# Designing a nanobody against an AraC/XylS-type domain

The binder covers a largely acidic surface of an HTH AraC/XylS-type domain-containing protein from Halomonas sp. BC04. Helices and neighboring loops supply carboxylates, interspersed with an exposed tryptophan, a glutamine and a leucine.

Target sequence: MSGAASSWQDLILFLIARHVSPTAAQEIGKFLLYHWDSRSQAPFVPFVPPTDHGDGTIRQLQEWLNARDTVDVSVDDLAHRCDLPRPTFYRRFKRATGYSPVHYLQQLRIEEAKRLLESTNEPVDDISWQVGYEETAAFRRVFKRITRLSPGEFRRKFRFPVSHRKSADINKG

Starting nanobody (VHH): QVQLVESGGALVQPGGSLRLSCAASGFAISSYAPRWYRQAPGKEREWVAGMNKKGSRTSYEDSVKGRFTISRDDARNTVYLQMNSLKPEDTAVYYCNVYKGIFYWGQGTQVTVSS

This is the structural model for those sequences.
């Protein structure tokens, strides 16, 4: 099931990357997967949490998170930013977004890791450090839980052709 | 405003040593995992060395392992690359880099290893 959907999506994104740009292919791929979203296609589905949920405080926090890197952001920082006690913040955040604050931050960091895996030949250890993990073992577990692929498998499957035209550089990881 | 400025590149003979510096401004270098890249003539920019945020772990590209050392001085907000036993293959423009949602690069510093 999942293989068939990924095959046609990969072909479309390949053609866009070749004839438009790798950045446009990534954005269109995220858009297509969002509209085609099924719970069984986690590796191909970008993390696009809801923002039209009616909680203005949580919406502003989400906008703030989207405008910055999340390397040094803790759940306590988020609660403080909303001026809410931790239990109240956890409940409102989960009600509004569908995710606990911990899982939400994990999702954001994995989305950044996906981008780095697609666009660079850096070792997985280095990417894990870039997105805020101190230990690569923890990163690998969370990455696989969320995407159902190892970081190495993800890289091999989702390389954009233009960014990987000199594929010898990519195999150095 | 985020800025990285590399310095220390020079012409050296094979077997020589250099220390590159990367001065950061507009942010604390200790909040990020810094790395070094290099770009040789006619080649793509390639990763050379990296360090985790705490500075407790480092990694190196195979061809420089044992010869190059990445380090950081948080008080000076500066990252270093100590390069020993330099070879002609190390000739490149060297860049330091951090990832803050996008890649921030310095202007680069030229290292030339030639007799």
């Amino acid at each position: 099931m999942s293989g068939a959907a990924s095959s046609w999506q990969d072909l479309i994104l390949f053609l866009i990357a070749r004839h438009v740009s790798p950045t446009a292919a990534q954005e269109i791929g995220k858009f297509l997967l969002y509209h085609w979203d099924s719970r069984s296609q986690a590796p191909f589905v970008p993390f696009v949490p809801p923002t039209d949920h009616g909680d203005g405080t949580i919406r502003q926090l989400q906008e703030w998170l989207n405008a910055r890197d999340t390397v040094d952001v803790s759940v306590d920082d988020l609660a403080h930013r909303c001026d809410l006690p931790r239990p109240t913040f956890y409940r409102r955040f989960k009600r509004a977004t569908g995710y606990s604050p911990v899982h939400y931050l994990q999702q954001l960091r994995i989305e950044e890791a996906k981008r780095l895996l697609e666009s660079t030949n850096e070792p997985v250890d280095d990417i894990s450090w870039q997105v805020g993990y101190e230990e690569t073992a923890a990163f690998r577990r969370v990455f696989k839980r969320i995407t159902r692929l190892s970081p190495g498998e993800f890289r091999r499957k989702f390389r954009f052709p233009v960014s990987h035209r000199k594929s010898a550089d990519i195999n150095k990881g | 405003q985020v800025q990285l400025v590399e310095s220390g590149g020079a012409l050296v003979q094979p077997g020589g040593s250099l220390r590159l510096s990367c001065a950061a401004s507009g942010f604390a270098i200790s909040s990020y995992a810094p790395r070094w890249y290099r770009q040789a003539p006619g080649k793509e920019r390639e990763w050379v060395a990296g360090m985790n945020k705490k500075g407790s772990r480092t990694s190196y590209e195979d061809s420089v392992k044992g010869r190059f050392t990445i380090s950081r001085d948080d008080a000076r907000n500066t990252v270093y690359l100590q390069m020993n036993s330099l070879k002609p293959e190390d000739t490149a423009v060297y860049y330091c880099n951090v990832y803050k949602g996008i890649f921030y690069w310095g202007q680069g510093t030229q290292v030339t290893v030639s007799s």

Numbering is sequential along each chain and follows no antibody scheme. Every verdict on binding comes from a computed assessment of the interface, and the structures too are predictions, not measurements. Each variant is built on the running best and compared with it, beginning with the starting design. All substitutions are in the binder.

## Variant 1

A33L/R35S/T58R is computed to be strongly unfavorable. In the starting design, CDR1 residue A33 rests against target W129 and Q130, while R35 forms salt bridges with target E122 and D126 and hydrogen-bonds to Q130. T58 in CDR2 only grazes W129. The variant has no reliable pose. Leucine may crowd the space that alanine fits, but the substitutions cannot be judged separately.

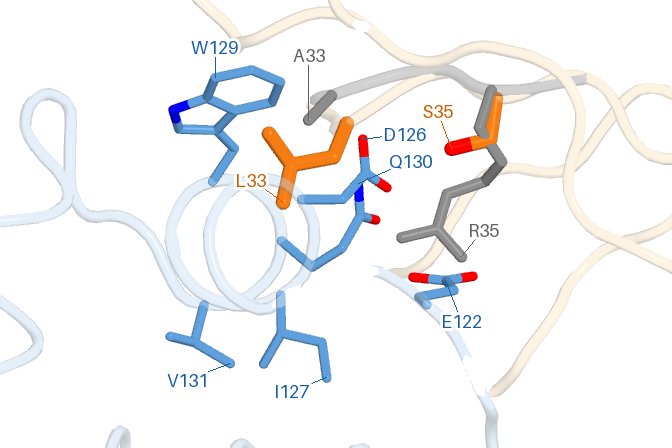
A33L/R35S overlaid on the earlier pose near target E122, D126, W129 and Q130, with old side chains gray, new ones orange and target residues blue. Each close-up shows one of several predicted models, with close polar atoms joined by dashes; a bond that most other predictions lack is treated as absent in the text.

## Variant 2

The computed effect of G50W/R57K/T58L, all in CDR2, is very unfavorable, and the binder cannot be placed with confidence. G50 lies close to target D126 and W129, perhaps leaving no room for an indole. R57 packs against W129 and pairs with target E135. Lysine keeps the charge but lacks the flat guanidinium group that suits an aromatic neighbor.

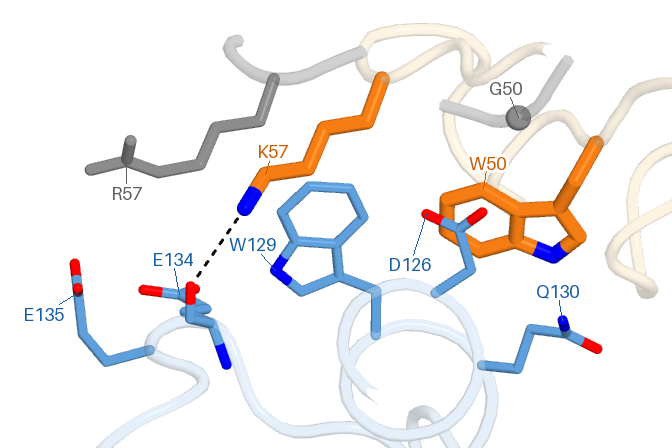
G50W/R57K beside target D126, W129 and E135.

## Variant 3

R35G/R57W/K100H is computed to be unfavorable. It removes the arginines that pair with target E122, D126 and E135, along with a CDR3 lysine that brushes target D69. No dependable pose emerges. Losing so much positive charge against an acidic surface is a plausible cause.

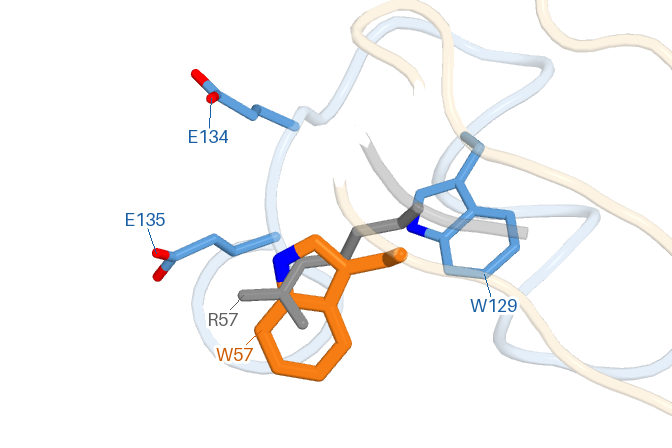
R57W near target W129, E134 and E135.

## Variant 4

With R35S/K53L/F103L, the computed result is essentially neutral. Binder S35 still hydrogen-bonds to target Q130 but loses the salt bridges. In CDR2, L53 trades a salt bridge with target D72 for packing against V71 and E134. In CDR3, L103 keeps contact with target L116 but not T120.

The salt bridges of R35 and K53 thus seem dispensable in this combination, and R35S alone is unlikely to explain variant 1. The starting design remains the running best.

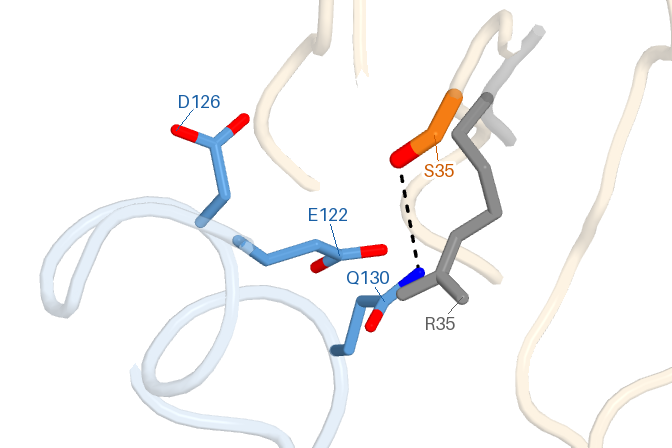
R35S facing target E122, D126 and Q130.

## Variant 5

S31Y/R35Y/K100Q is computed to be highly unfavorable, with no trustworthy pose. Binder S31, in CDR1, sits at the edge of the interface near target V71 and D72, and K100 skims D69. Since serine can be accommodated at position 35, tyrosine's bulk beside target D126 and Q130 may matter more than the lost charge.

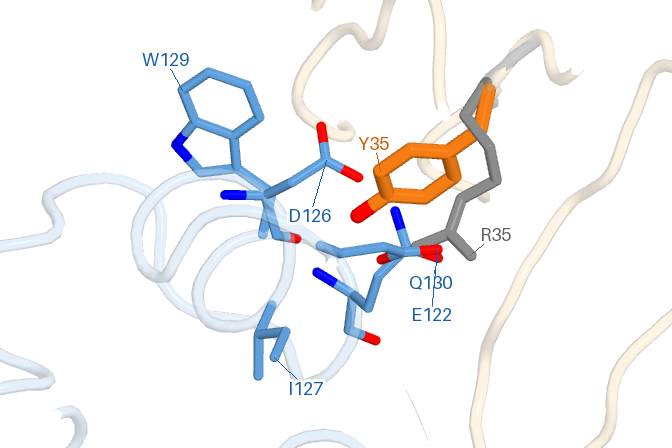
R35Y overlaid on the earlier pose near target E122, D126 and Q130.

## Variant 6

For S31G/S59A/G101A, the computed change is favorable. Binder G31 still grazes target V71 and D72, and A59 in CDR2 packs against W129 as serine did. A101 in CDR3 loses glycine's faint contact with target D69 and E112.

The pose shifts, and framework residue W47 gains a hydrogen bond to target D126. Binder R35 loses its E122 salt bridge, and neither R35 nor the A33 backbone still hydrogen-bonds to Q130. A methyl group may suit W129 better than a hydroxyl, but the contacts do not clearly explain the gain. All three substitutions carry forward into the new running best.

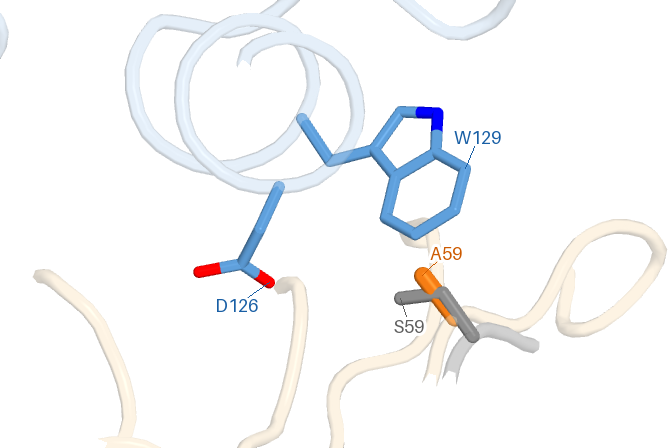
S59A beside target W129 and D126.

## Variant 7

G31I/A33K/F103L comes out as strongly unfavorable in the computation, and its pose is uncertain. In the running best, G31 lies near target V71 and D72, A33 sits against W129, and F103 just reaches target K172. Lysine might suit an acidic surface in general, but position 33 faces an aromatic ring. As with leucine in variant 1, size may be the problem.

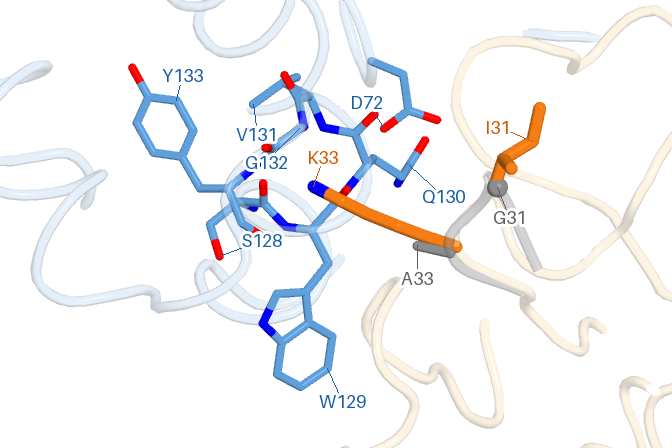
A33K/G31I overlaid on the earlier pose near target D72, W129 and Q130.

## Variant 8

Y32H/R35Y/Y99R is computed to be very unfavorable. Before the change, Y32 in CDR1 has no stable partner, R35 pairs with target D126, and Y99 in CDR3 packs against target D69. Afterward, no convincing pose is found. Tyrosine at position 35 is again a suspect, although losing the Y99 ring could also contribute.

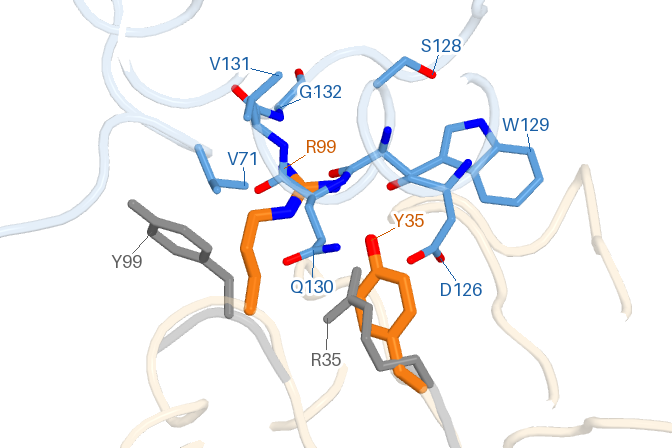
Y99R/R35Y overlaid on the earlier pose near target V71, D126 and Q130.

## Variant 9

A strongly unfavorable result is computed for A33D/R35N/G50L, which leaves the binder's position unresolved. All three sites face the target helix bearing D126 and W129. Aspartate brings negative charge toward it, asparagine cannot keep the D126 salt bridge, and leucine adds bulk where glycine had no side chain.

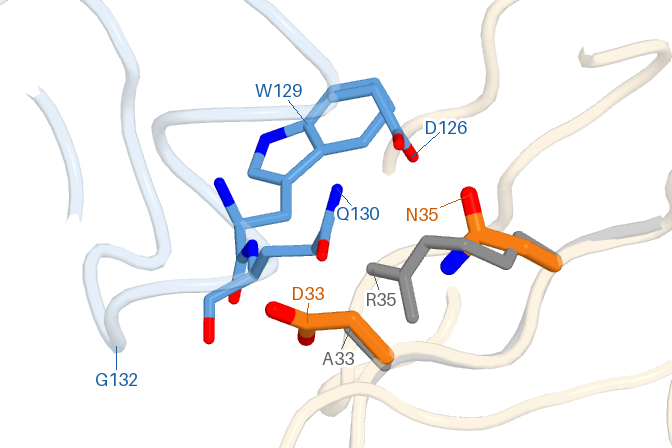
A33D/R35N overlaid on the earlier pose near target D126, W129 and Q130.

## Variant 10

K54F/K100R/I102L is computed to be markedly unfavorable and gives no reliable pose. K54 in CDR2 packs against target E134 and hydrogen-bonds to it through the binder backbone. In CDR3, K100 skims target D69 and I102 has no steady partner. The CDR3 substitutions are conservative, so suspicion falls on placing phenylalanine beside a carboxylate, though this is not isolated.

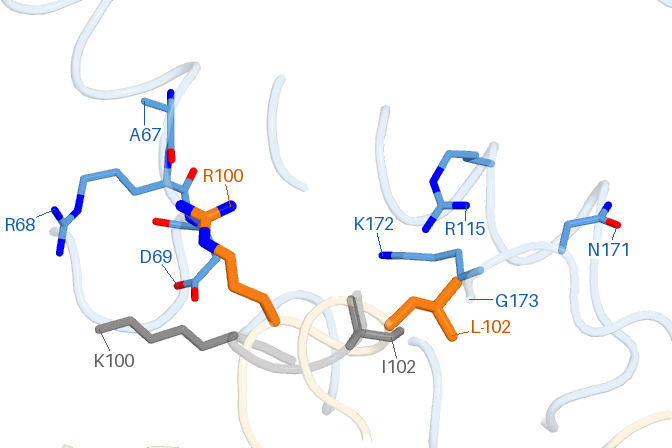
K100R/I102L overlaid on the earlier pose near target R68, D69 and K172.

## Variant 11

K100R/A101G/F103D, all in CDR3, is computed to be favorable. Binder R100 lightly touches target R68 and D69, and the restored G101 grazes R68 and E112. D103 has no stable contact, where phenylalanine brushed target K172.

The clearer changes lie elsewhere as the pose shifts. Binder Y99 again hydrogen-bonds to target E112 and packs against L116. The A33 backbone regains its bond to Q130, while W47 loses its bond to D126. A more flexible loop may let Y99 settle, but no single substitution can take the credit. This variant becomes the running best, which also suggests that K100R alone does not account for variant 10.

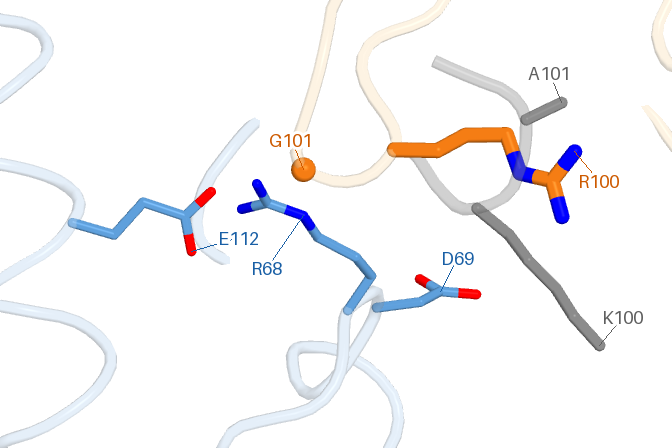
K100R/A101G near target R68, D69 and E112.

## Variant 12

The computation rates Y32W/K53E/I102S as highly unfavorable, with no dependable pose. Binder Y32 has no steady contact, and I102 only grazes target R68. K53, however, pairs with target D72 and packs against E134. Neutral leucine is accommodated there in variant 4, whereas glutamate probably repels these carboxylates.

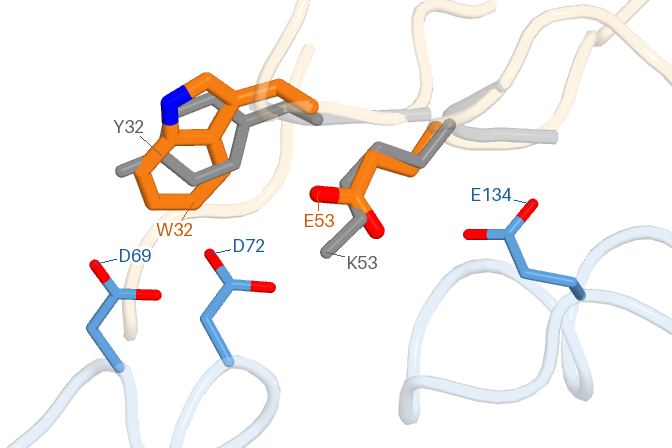
K53E/Y32W overlaid on the earlier pose near target D69, D72 and E134.

## Variant 13

G50I/R57L/I102Y is computed to be strongly unfavorable, and its placement is uncertain. Isoleucine adds a branched side chain next to target W129, leucine cannot keep R57's salt bridge with E135, and tyrosine enlarges a peripheral site near target R68. The first two changes echo variant 2, again suggesting crowding or poorer charge pairing.

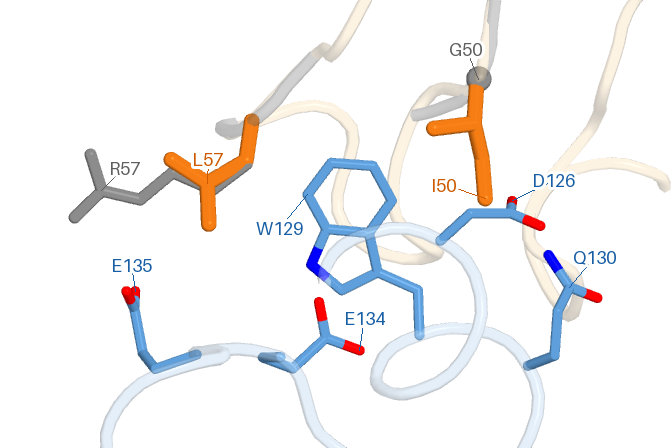
R57L/G50I overlaid on the earlier pose near target W129 and E135.

## Variant 14

For Y32W/G50L/N52P, the computed outcome is very unfavorable, without a credible pose. N52 in CDR2 packs against target W129 and hydrogen-bonds to both the side chain and backbone of E134. Proline cannot donate such bonds and may distort the loop. Binder Y32 has little contact to lose, but leucine at position 50 could again crowd W129.

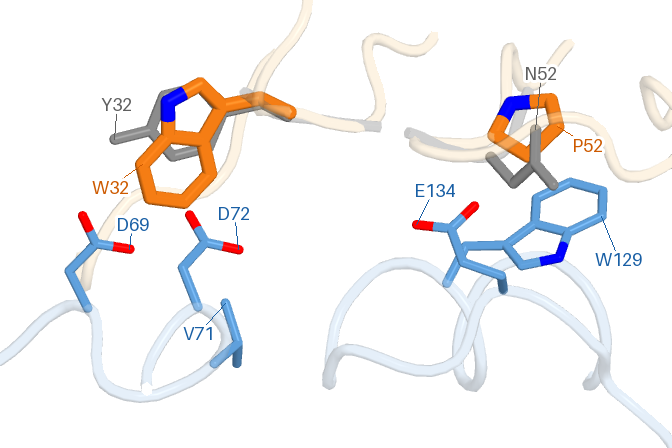
Y32W/N52P overlaid on the earlier pose near target D69, W129 and E134.

## Variant 15

R35Y/N52R/I102E is computed to be strongly unfavorable and yields no reliable pose. Tyrosine removes the salt bridge to target D126, and glutamate replaces a marginal contact with target R68. Arginine at position 52 complements target E134 in charge but may be too long for asparagine's place beside W129.

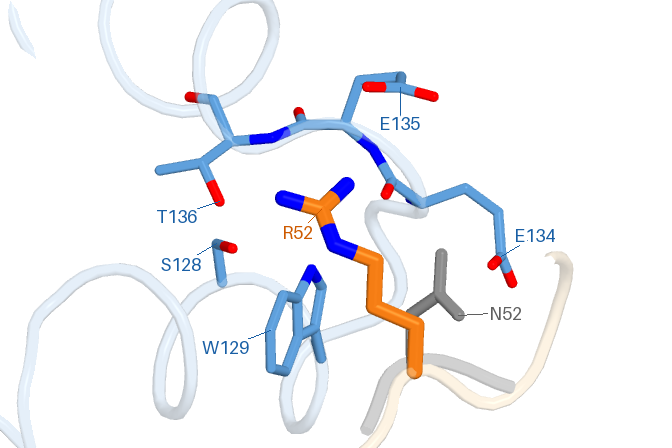
N52R overlaid on the earlier pose near target W129, E134 and E135.

## What this target asks of a binder

The best design overall is variant 11, which differs from the start by S31G/S59A/K100R/F103D. It is predicted to be far more favorable than the starting design, with a moderately confident interface.

Final sequence: QVQLVESGGALVQPGGSLRLSCAASGFAISGYAPRWYRQAPGKEREWVAGMNKKGSRTAYEDSVKGRFTISRDDARNTVYLQMNSLKPEDTAVYYCNVYRGIDYWGQGTQVTVSS

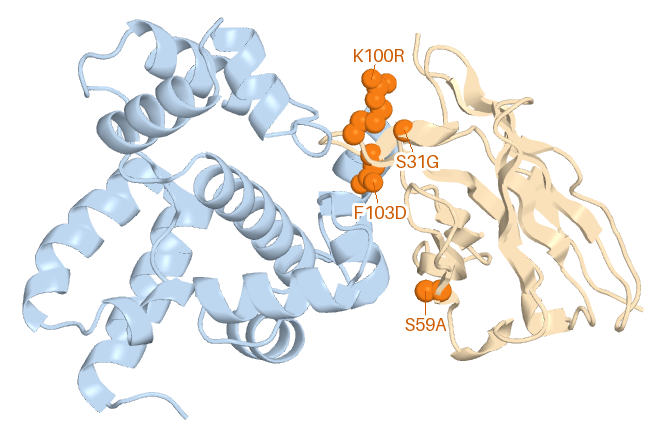
The whole final complex, with the target pale blue, the binder pale orange and side chains that differ from the start as orange spheres.

The predictions favor small binder residues around target W129: A33, G50 and A59. Beside them, N52 supplies a compact amide for target E134. Positive side chains meet the surrounding carboxylates, with R57 at E135, K53 at D72, K54 at E134 and R35 at D126, although positions 35 and 53 can accept serine and leucine in one combination.

Aromatic residues complete the modelled interface. Framework Y37 and W47 cover target E122, P123 and D126, while Y99 hydrogen-bonds to E112 and packs against L116.

The predictions argue against enlarging positions 33 and 50, replacing N52 or R57, putting tyrosine at 35, or placing acidic residues at 33 or 53. Because every substitution comes with others, these preferences are inferences from combinations.